Designing an antibody against an anti-sigma factor antagonist

The target, an anti-sigma factor antagonist: MQMTLGEAGGALVIELRETRLDAAVAIRFKDAIRSATAHPGSPVILDLGKVEFMDSSGLGAIVGAMKLLGPERPLEIAALSPGVRKVFRLTRMDTVFRIHDRAPDAQALPAAG

The starting antibody, as heavy-chain and light-chain variable domains: VH: QVQLVQSGAEVKKPGSSVKVSCKASGGSVSKYFISWVRQAPGQGLEWMGWIYALLDRTNYAQKFQGRVIITADESSNTAYMELNSLKSEDTAVYYCAKEPEPDLFLDSYDYLRYLDIWGQGTMVTVSS VL: DIVLTQTPLSLPVSLGDQASISCRSSQSYVDEFGDTFLHWYLQKPGQSPKLLIYKVSNRYSGVPDRFSGSGSGTDFTLKISRVEAEDLGVYFCSQAEGSTPWTFGAGTKLELK

Modelled complex:
Amino acid sequence: MQMTLGEAGGALVIELRETRLDAAVAIRFKDAIRSATAHPGSPVILDLGKVEFMDSSGLGAIVGAMKLLGPERPLEIAALSPGVRKVFRLTRMDTVFRIHDRAPDAQALPAAG
Amino acid sequence: QVQLVQSGAEVKKPGSSVKVSCKASGGSVSKYFISWVRQAPGQGLEWMGWIYALLDRTNYAQKFQGRVIITADESSNTAYMELNSLKSEDTAVYYCAKEPEPDLFLDSYDYLRYLDIWGQGTMVTVSS
Amino acid sequence: DIVLTQTPLSLPVSLGDQASISCRSSQSYVDEFGDTFLHWYLQKPGQSPKLLIYKVSNRYSGVPDRFSGSGSGTDFTLKISRVEAEDLGVYFCSQAEGSTPWTFGAGTKLELK
């Protein structure tokens, strides 16, 4: 699972570098997000700007990440493509997450380890 | 064709709880938004909440927040609505109803938010 | 919350009459894709509601073409060109908007004179 970590104004910014978030990658995403969120920062902003396809397994993995972080560390979403925005809207997950049009400009962090 | 079959009528005392079941056939209960809607005698329709079990999400009408619990059991293909602290004004027919399965693979947005299949209803009577 | 006001509450007719039922919304809503989720249901005595019209003007499968819906903004209308005995019952408009709860009008009883 390819990710780039950054920090912006106290937030942890996670750029997902995959073009698909589906059943094939959902488990790897869960493991990678657990590792990445060992870094401090709140909120956690998940940049999906490179993701062009998502299915219900991928969306379920994002919901799982939100639950992992808990209510005190919000998960926010950024840069949805039109296709992925459709997935969020049709499942009403656009009402669950704060969604930004663009990810904030972030200072790079070391790769999650 | 999907069908929704509800549990039978119930008579309850004030202060107690009721749990109404809604068994799906012809489709998996988890892949639909399932709503609960009630109708007091001679009155209109009142939406209580929905569940989307595929993503483990619920949403409740503000009026019922704190009194209603909507769940689903995928092994029995059944949704449930539990209403607590019953009062005489909770006497109503309770319906489950589904929305069409979200079509995540269409090229066009077809955002369908209507209740196309309804259960037969469950009369709940709350009396002293 | 959106309030839906139906008029009339009772509509006596003779078979073969044209019938018109109004639904007025307390606020206008069109989603980002141009849709208004204003629907019409018919509930016959002793039965559960059945969908007739969705998104203002679209007839649901199996609904006769004597039923038509129209409107925009806050004003919506259901018309029946020639009332048949099977059309008698209570008509409800309903609206949902984004993540908001379903709202129903109070109903219009279509009944014989």

The site is a largely helical surface. Target Leu59, Leu90, Thr91, Met93 and Val96 offer nonpolar packing, while Lys67, Arg85, Lys86, Arg89 and Arg92 carry positive charge. Residues are numbered sequentially along each chain, not by an antibody convention. Every structure and binding outcome here is a prediction, with nothing measured.

What happens with tyrosine in place of light-chain Glu32, serine in place of light-chain Phe33 and glutamine in place of light-chain Ser99? The variant is predicted to bind more weakly than the starting design. Glu32 forms a salt bridge with target Arg85, and Phe33 rests against Arg89. Losing that charge and ring may matter, but the variant cannot be reliably placed on the target.

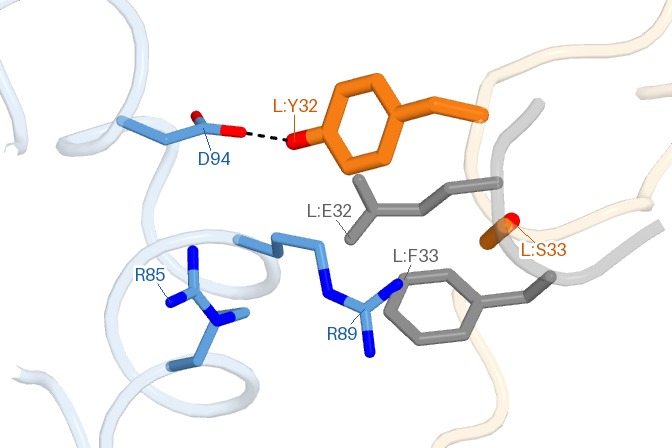
Light-chain Glu32 to tyrosine and Phe33 to serine near target Arg85, Arg89 and Asp94, with old side chains gray, new ones orange and target residues blue. Throughout, dashed lines are the polar contacts of just the one model drawn; the discussion ignores those that don't recur across predictions.

How about alanine in place of heavy-chain Pro102 and phenylalanine in place of heavy-chain Leu104? Predicted binding is much weaker. Pro102 grazes target Leu90, and Leu104 sits against Ser56. Alanine may loosen the loop or phenylalanine may crowd it, though the modelled complex is too uncertain to tell.

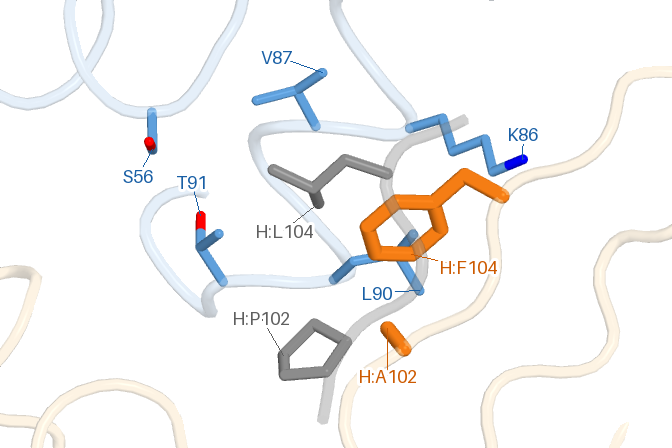
Heavy-chain Pro102 to alanine and Leu104 to phenylalanine, overlaid on the earlier pose near target Ser56, Leu90 and Thr91.

What comes of histidine in place of heavy-chain Arg57 and aspartate in place of light-chain Thr100? This pair is predicted to strengthen binding and becomes the best design so far. His57 keeps arginine's packing against target Met93 and Val96 and adds Arg92, while heavy-chain Phe105 gains contact with Asp55. Asp100, like the threonine, makes no consistent contact here. Both mutations make the antibody less positive, which plausibly suits this basic surface.

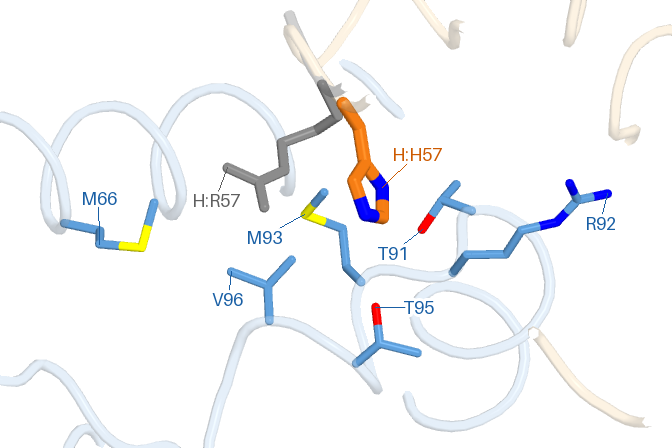
Heavy-chain Arg57 to histidine beside target Arg92, Met93 and Val96.

Now what if the heavy chain has glutamine in place of Phe33, tyrosine in place of Trp50 and isoleucine in place of Leu55? The variant is predicted to bind more weakly. Gln33 hydrogen-bonds to target Arg92 but gives up the ring's packing on Thr91 and Arg92. Tyr50 still meets Arg92. Ile55 keeps Leu59 and Met93 but trades Thr91 for Ser56 and Gly60, and heavy-chain Phe105 loses Asp55. Reduced cover over Thr91 is one possible cause.

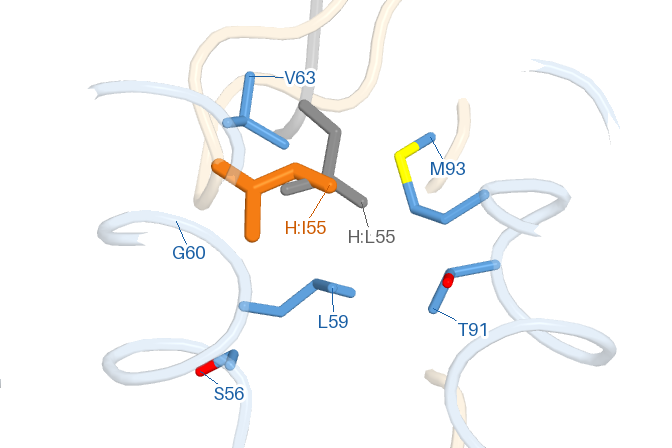
Heavy-chain Leu55 to isoleucine among target Ser56, Leu59, Gly60, Thr91 and Met93.

What do tyrosine in place of light-chain Phe33 and asparagine in place of light-chain Asp35 do? Predicted binding is stronger, and both are carried forward. Phe33 by now only brushes target Lys86 and Arg89, and neither new side chain holds a consistent contact in this model. The contacts leave the gain unexplained.

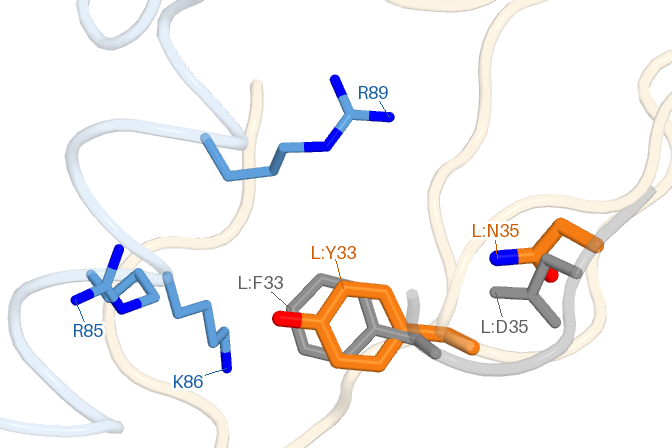
Light-chain Phe33 to tyrosine and Asp35 to asparagine near target Arg85, Lys86 and Arg89.

How does the heavy chain fare with isoleucine in place of Leu54 and glutamate in place of Phe105? Predicted binding is about the same, so neither is kept. Leu54's faint contact with target Ser56 disappears, as does Phe105's packing against Phe53. Both contacts appear dispensable.

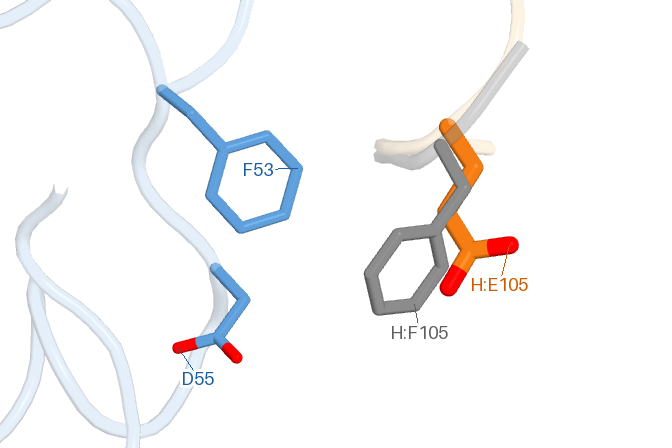
Heavy-chain Phe105 to glutamate near target Phe53 and Asp55.

And with glutamate in place of heavy-chain Phe105, glutamate in place of heavy-chain Tyr109 and serine in place of heavy-chain Tyr111? This variant is predicted to bind more tightly and becomes the best design so far. Glu105 leaves target Phe53 and grazes Lys86. Where Tyr109 packed on Lys86, Glu109 makes a backbone hydrogen bond to it. Ser111 gives up a hydrogen bond to Arg89 and most of the packing on Arg89 and Leu90. A less bulky, more acidic loop may suit this positive helix. Since Glu105 brought no gain earlier, the other two mutations probably contribute.

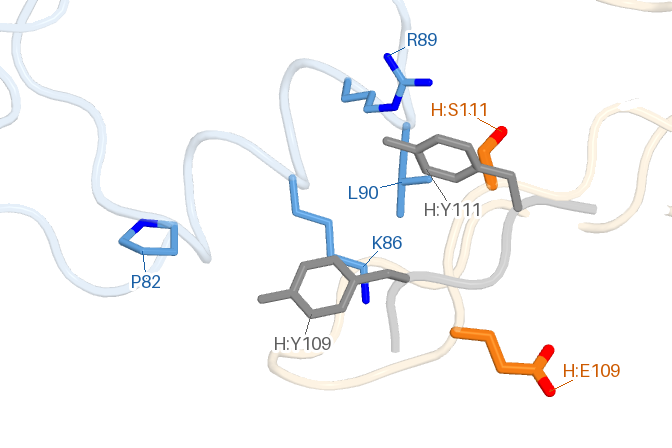
Heavy-chain Tyr109 to glutamate and Tyr111 to serine near target Lys86, Arg89 and Leu90.

What about tryptophan in place of heavy-chain Phe33, tryptophan in place of heavy-chain Ser108 and phenylalanine in place of heavy-chain Ser111? Together they are predicted to weaken binding greatly. Trp33 still lies against target Thr91 and Arg92. Trp108 packs on Arg85 and Lys86, and Phe111 on Leu90, where the serines made only glancing contact. The added contact does not explain the loss, though large rings may strain the fit.

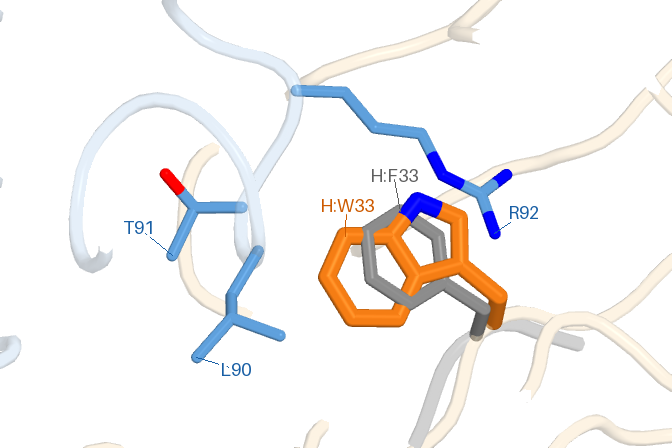
Heavy-chain Phe33 to tryptophan beside target Leu90, Thr91 and Arg92.

What follows from tyrosine in place of heavy-chain Phe33 and glutamate in place of heavy-chain Asp107? Predicted binding is far weaker. Tyr33 keeps the packing and adds a hydrogen bond to the backbone of target Thr91, while Glu107 loses aspartate's slight contact with Lys86. Heavy-chain Asp56 and His57 gain packing on Lys67 and Val96, but His57 loses its hydrogen bond to the Arg92 backbone. The added hydroxyl may disturb a snug arrangement, although Glu107 could also be responsible.

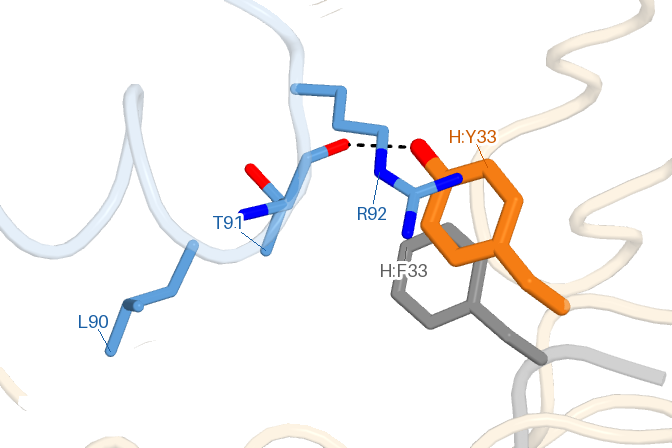
Heavy-chain Phe33 to tyrosine beside target Leu90, Thr91 and Arg92.

Where does glycine in place of heavy-chain Glu99 lead, together with arginine in place of light-chain Tyr29 and phenylalanine in place of light-chain Asp31? The variant is predicted to bind much more weakly, and no dependable docking emerges. Glu99 forms a salt bridge with target Arg92, and Asp31 forms one with Arg89, while Tyr29 has no regular partner. Removing both acids and adding a positive charge probably works against this arginine-rich site.

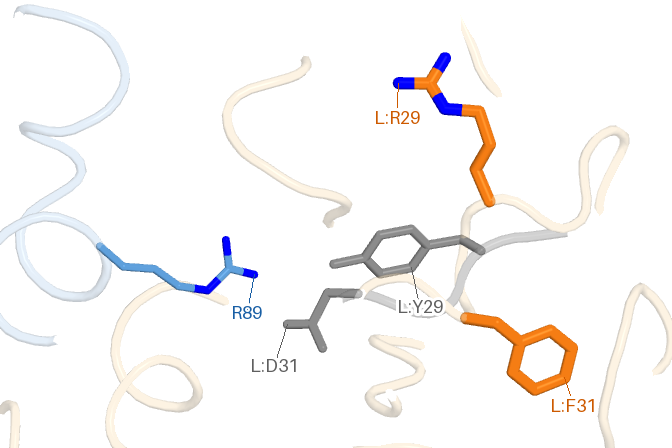
Light-chain Asp31 to phenylalanine and Tyr29 to arginine, overlaid on the earlier pose near target Arg89.

What is the effect of asparagine in place of heavy-chain Asp56, isoleucine in place of heavy-chain Leu106 and leucine in place of light-chain Tyr33? These mutations are predicted to weaken binding. Neutral Asn56 cannot keep the salt bridge to target Lys67. Tyr33 packs against Arg89 in the best design so far, whereas Leu33 hardly reaches it. Ile106 gains a backbone hydrogen bond to Lys86, apparently too little to compensate.

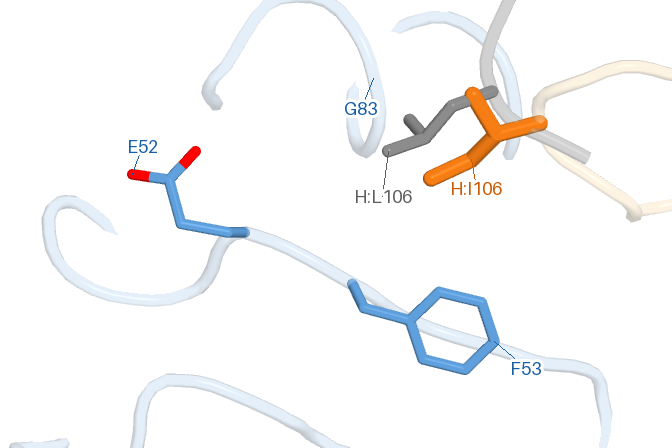
Heavy-chain Leu106 to isoleucine near target Glu52, Phe53 and Gly83.

How do tryptophan in place of heavy-chain Asp107 and threonine in place of light-chain Asp31 compare? Predicted binding is weaker. Trp107 only skims target Lys86, as aspartate did. Thr31 loses the salt bridge and most of the packing with Arg89, the likelier source of the decline.

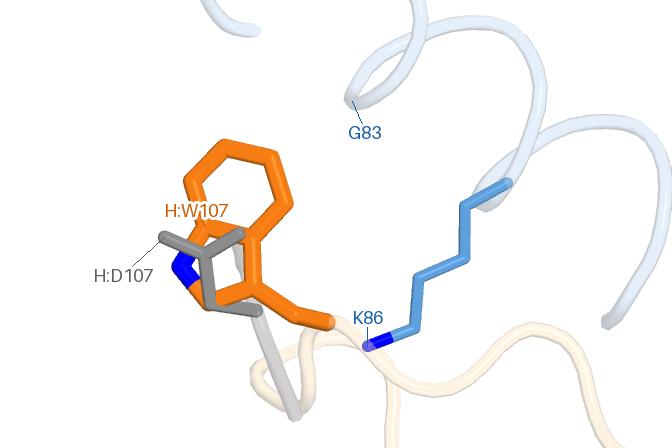
Heavy-chain Asp107 to tryptophan near target Gly83 and Lys86.

What if the light chain takes serine in place of Asp31 and arginine in place of Phe37? The variant is predicted to bind more weakly. Ser31 lets go of target Arg89, and position 37 makes no lasting contact with either side chain. Every replacement of Asp31 has accompanied weaker predicted binding, which suggests its charge matters, though it was never changed alone.

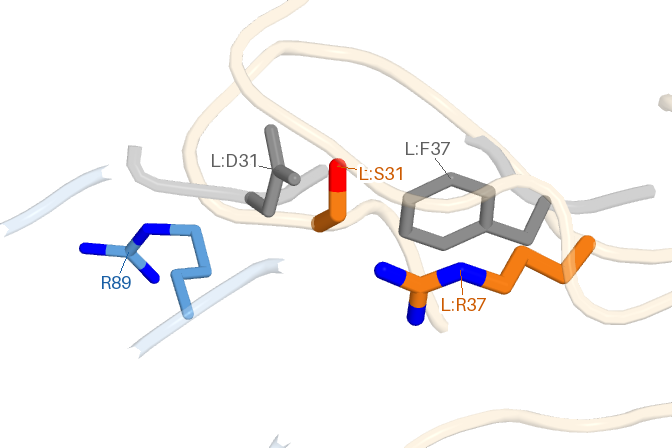
Light-chain Asp31 to serine and Phe37 to arginine near target Arg89.

What results from isoleucine in place of heavy-chain Pro102, glutamine in place of light-chain Pro101 and phenylalanine in place of light-chain Trp102? The combination is predicted to strengthen binding and is carried forward. Ile102 packs against target Leu90, which proline only grazed. Gln101 has no regular contact, and Phe102 brushes Arg92 as tryptophan did. Heavy-chain Asp56, His57 and Leu104 also gain packing on Lys67, Val96 and Asp55, respectively. A fuller nonpolar fit at Leu90 is a plausible reason, consistent with the poor showing of the Ala102 variant.

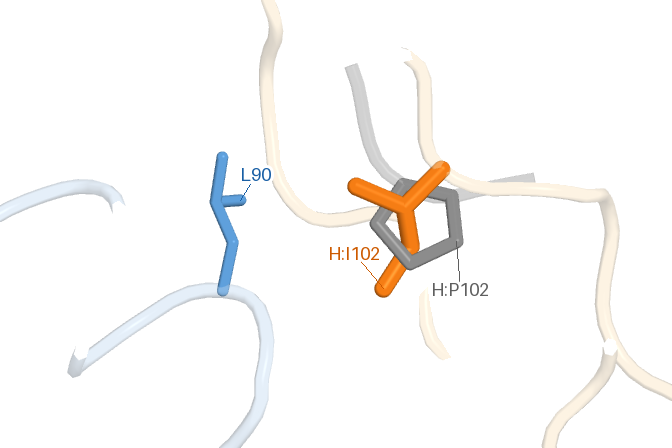
Heavy-chain Pro102 to isoleucine beside target Leu90.

What happens with isoleucine in place of heavy-chain Leu54 and aspartate in place of heavy-chain Ser108? Predicted binding is essentially unchanged, and the best design so far stands. Both positions keep their marginal contacts, with target Ser56 and Lys86, respectively. Heavy-chain Glu105 gains packing on Phe53, while Asp56 and His57 lose theirs on Lys67 and Val96. An acid merely close to a lysine seems to add little.

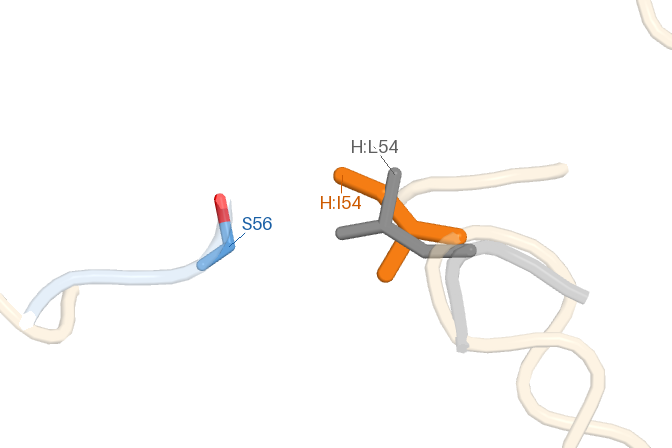
Heavy-chain Leu54 to isoleucine near target Ser56.

The best design overall carries heavy-chain His57, Ile102, Glu105, Glu109 and Ser111 with light-chain Tyr33, Asn35, Asp100, Gln101 and Phe102. It is predicted to bind much more tightly than the starting design, and its interface is modelled with confidence.

Its sequence: VH: QVQLVQSGAEVKKPGSSVKVSCKASGGSVSKYFISWVRQAPGQGLEWMGWIYALLDHTNYAQKFQGRVIITADESSNTAYMELNSLKSEDTAVYYCAKEPEIDLELDSEDSLRYLDIWGQGTMVTVSS VL: DIVLTQTPLSLPVSLGDQASISCRSSQSYVDEYGNTFLHWYLQKPGQSPKLLIYKVSNRYSGVPDRFSGSGSGTDFTLKISRVEAEDLGVYFCSQAEGSDQFTFGAGTKLELK

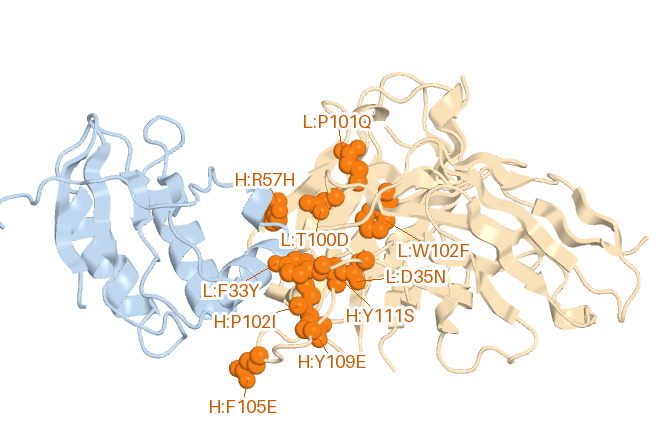
The final complex, with the target pale blue, the antibody pale orange and side chains that differ from the start as orange spheres.

The predictions favor close packing at the center of this site, though no mutation was tested alone. In the heavy chain, that means phenylalanine at 33 against target Thr91 and Arg92, aromatic Trp50 and Tyr52 alongside, and histidine at 57 against Arg92, Met93 and Val96. Aliphatic side chains complete the patch, with Leu55 on Leu59, Thr91 and Met93, Ile102 on Leu90, and Leu104 on Val87, Leu90 and Thr91.

They also favor acids paired with the target's positive charges: heavy-chain Asp56 with Lys67, and heavy-chain Glu99 with Arg92. Arg89 pairs with light-chain Asp31 in earlier models and light-chain Asp100 in the final one, and it suits an aromatic neighbor at light-chain 33. Near Lys86 and Leu90, heavy-chain Glu109 and a small residue at 111 do well.

The predictions argue against removing those acids, adding positive charge, replacing heavy-chain Phe33, or loading heavy-chain positions 104, 107, 108 and 111 with large rings. An extra hydrogen bond or packing contact does not by itself ensure stronger predicted binding.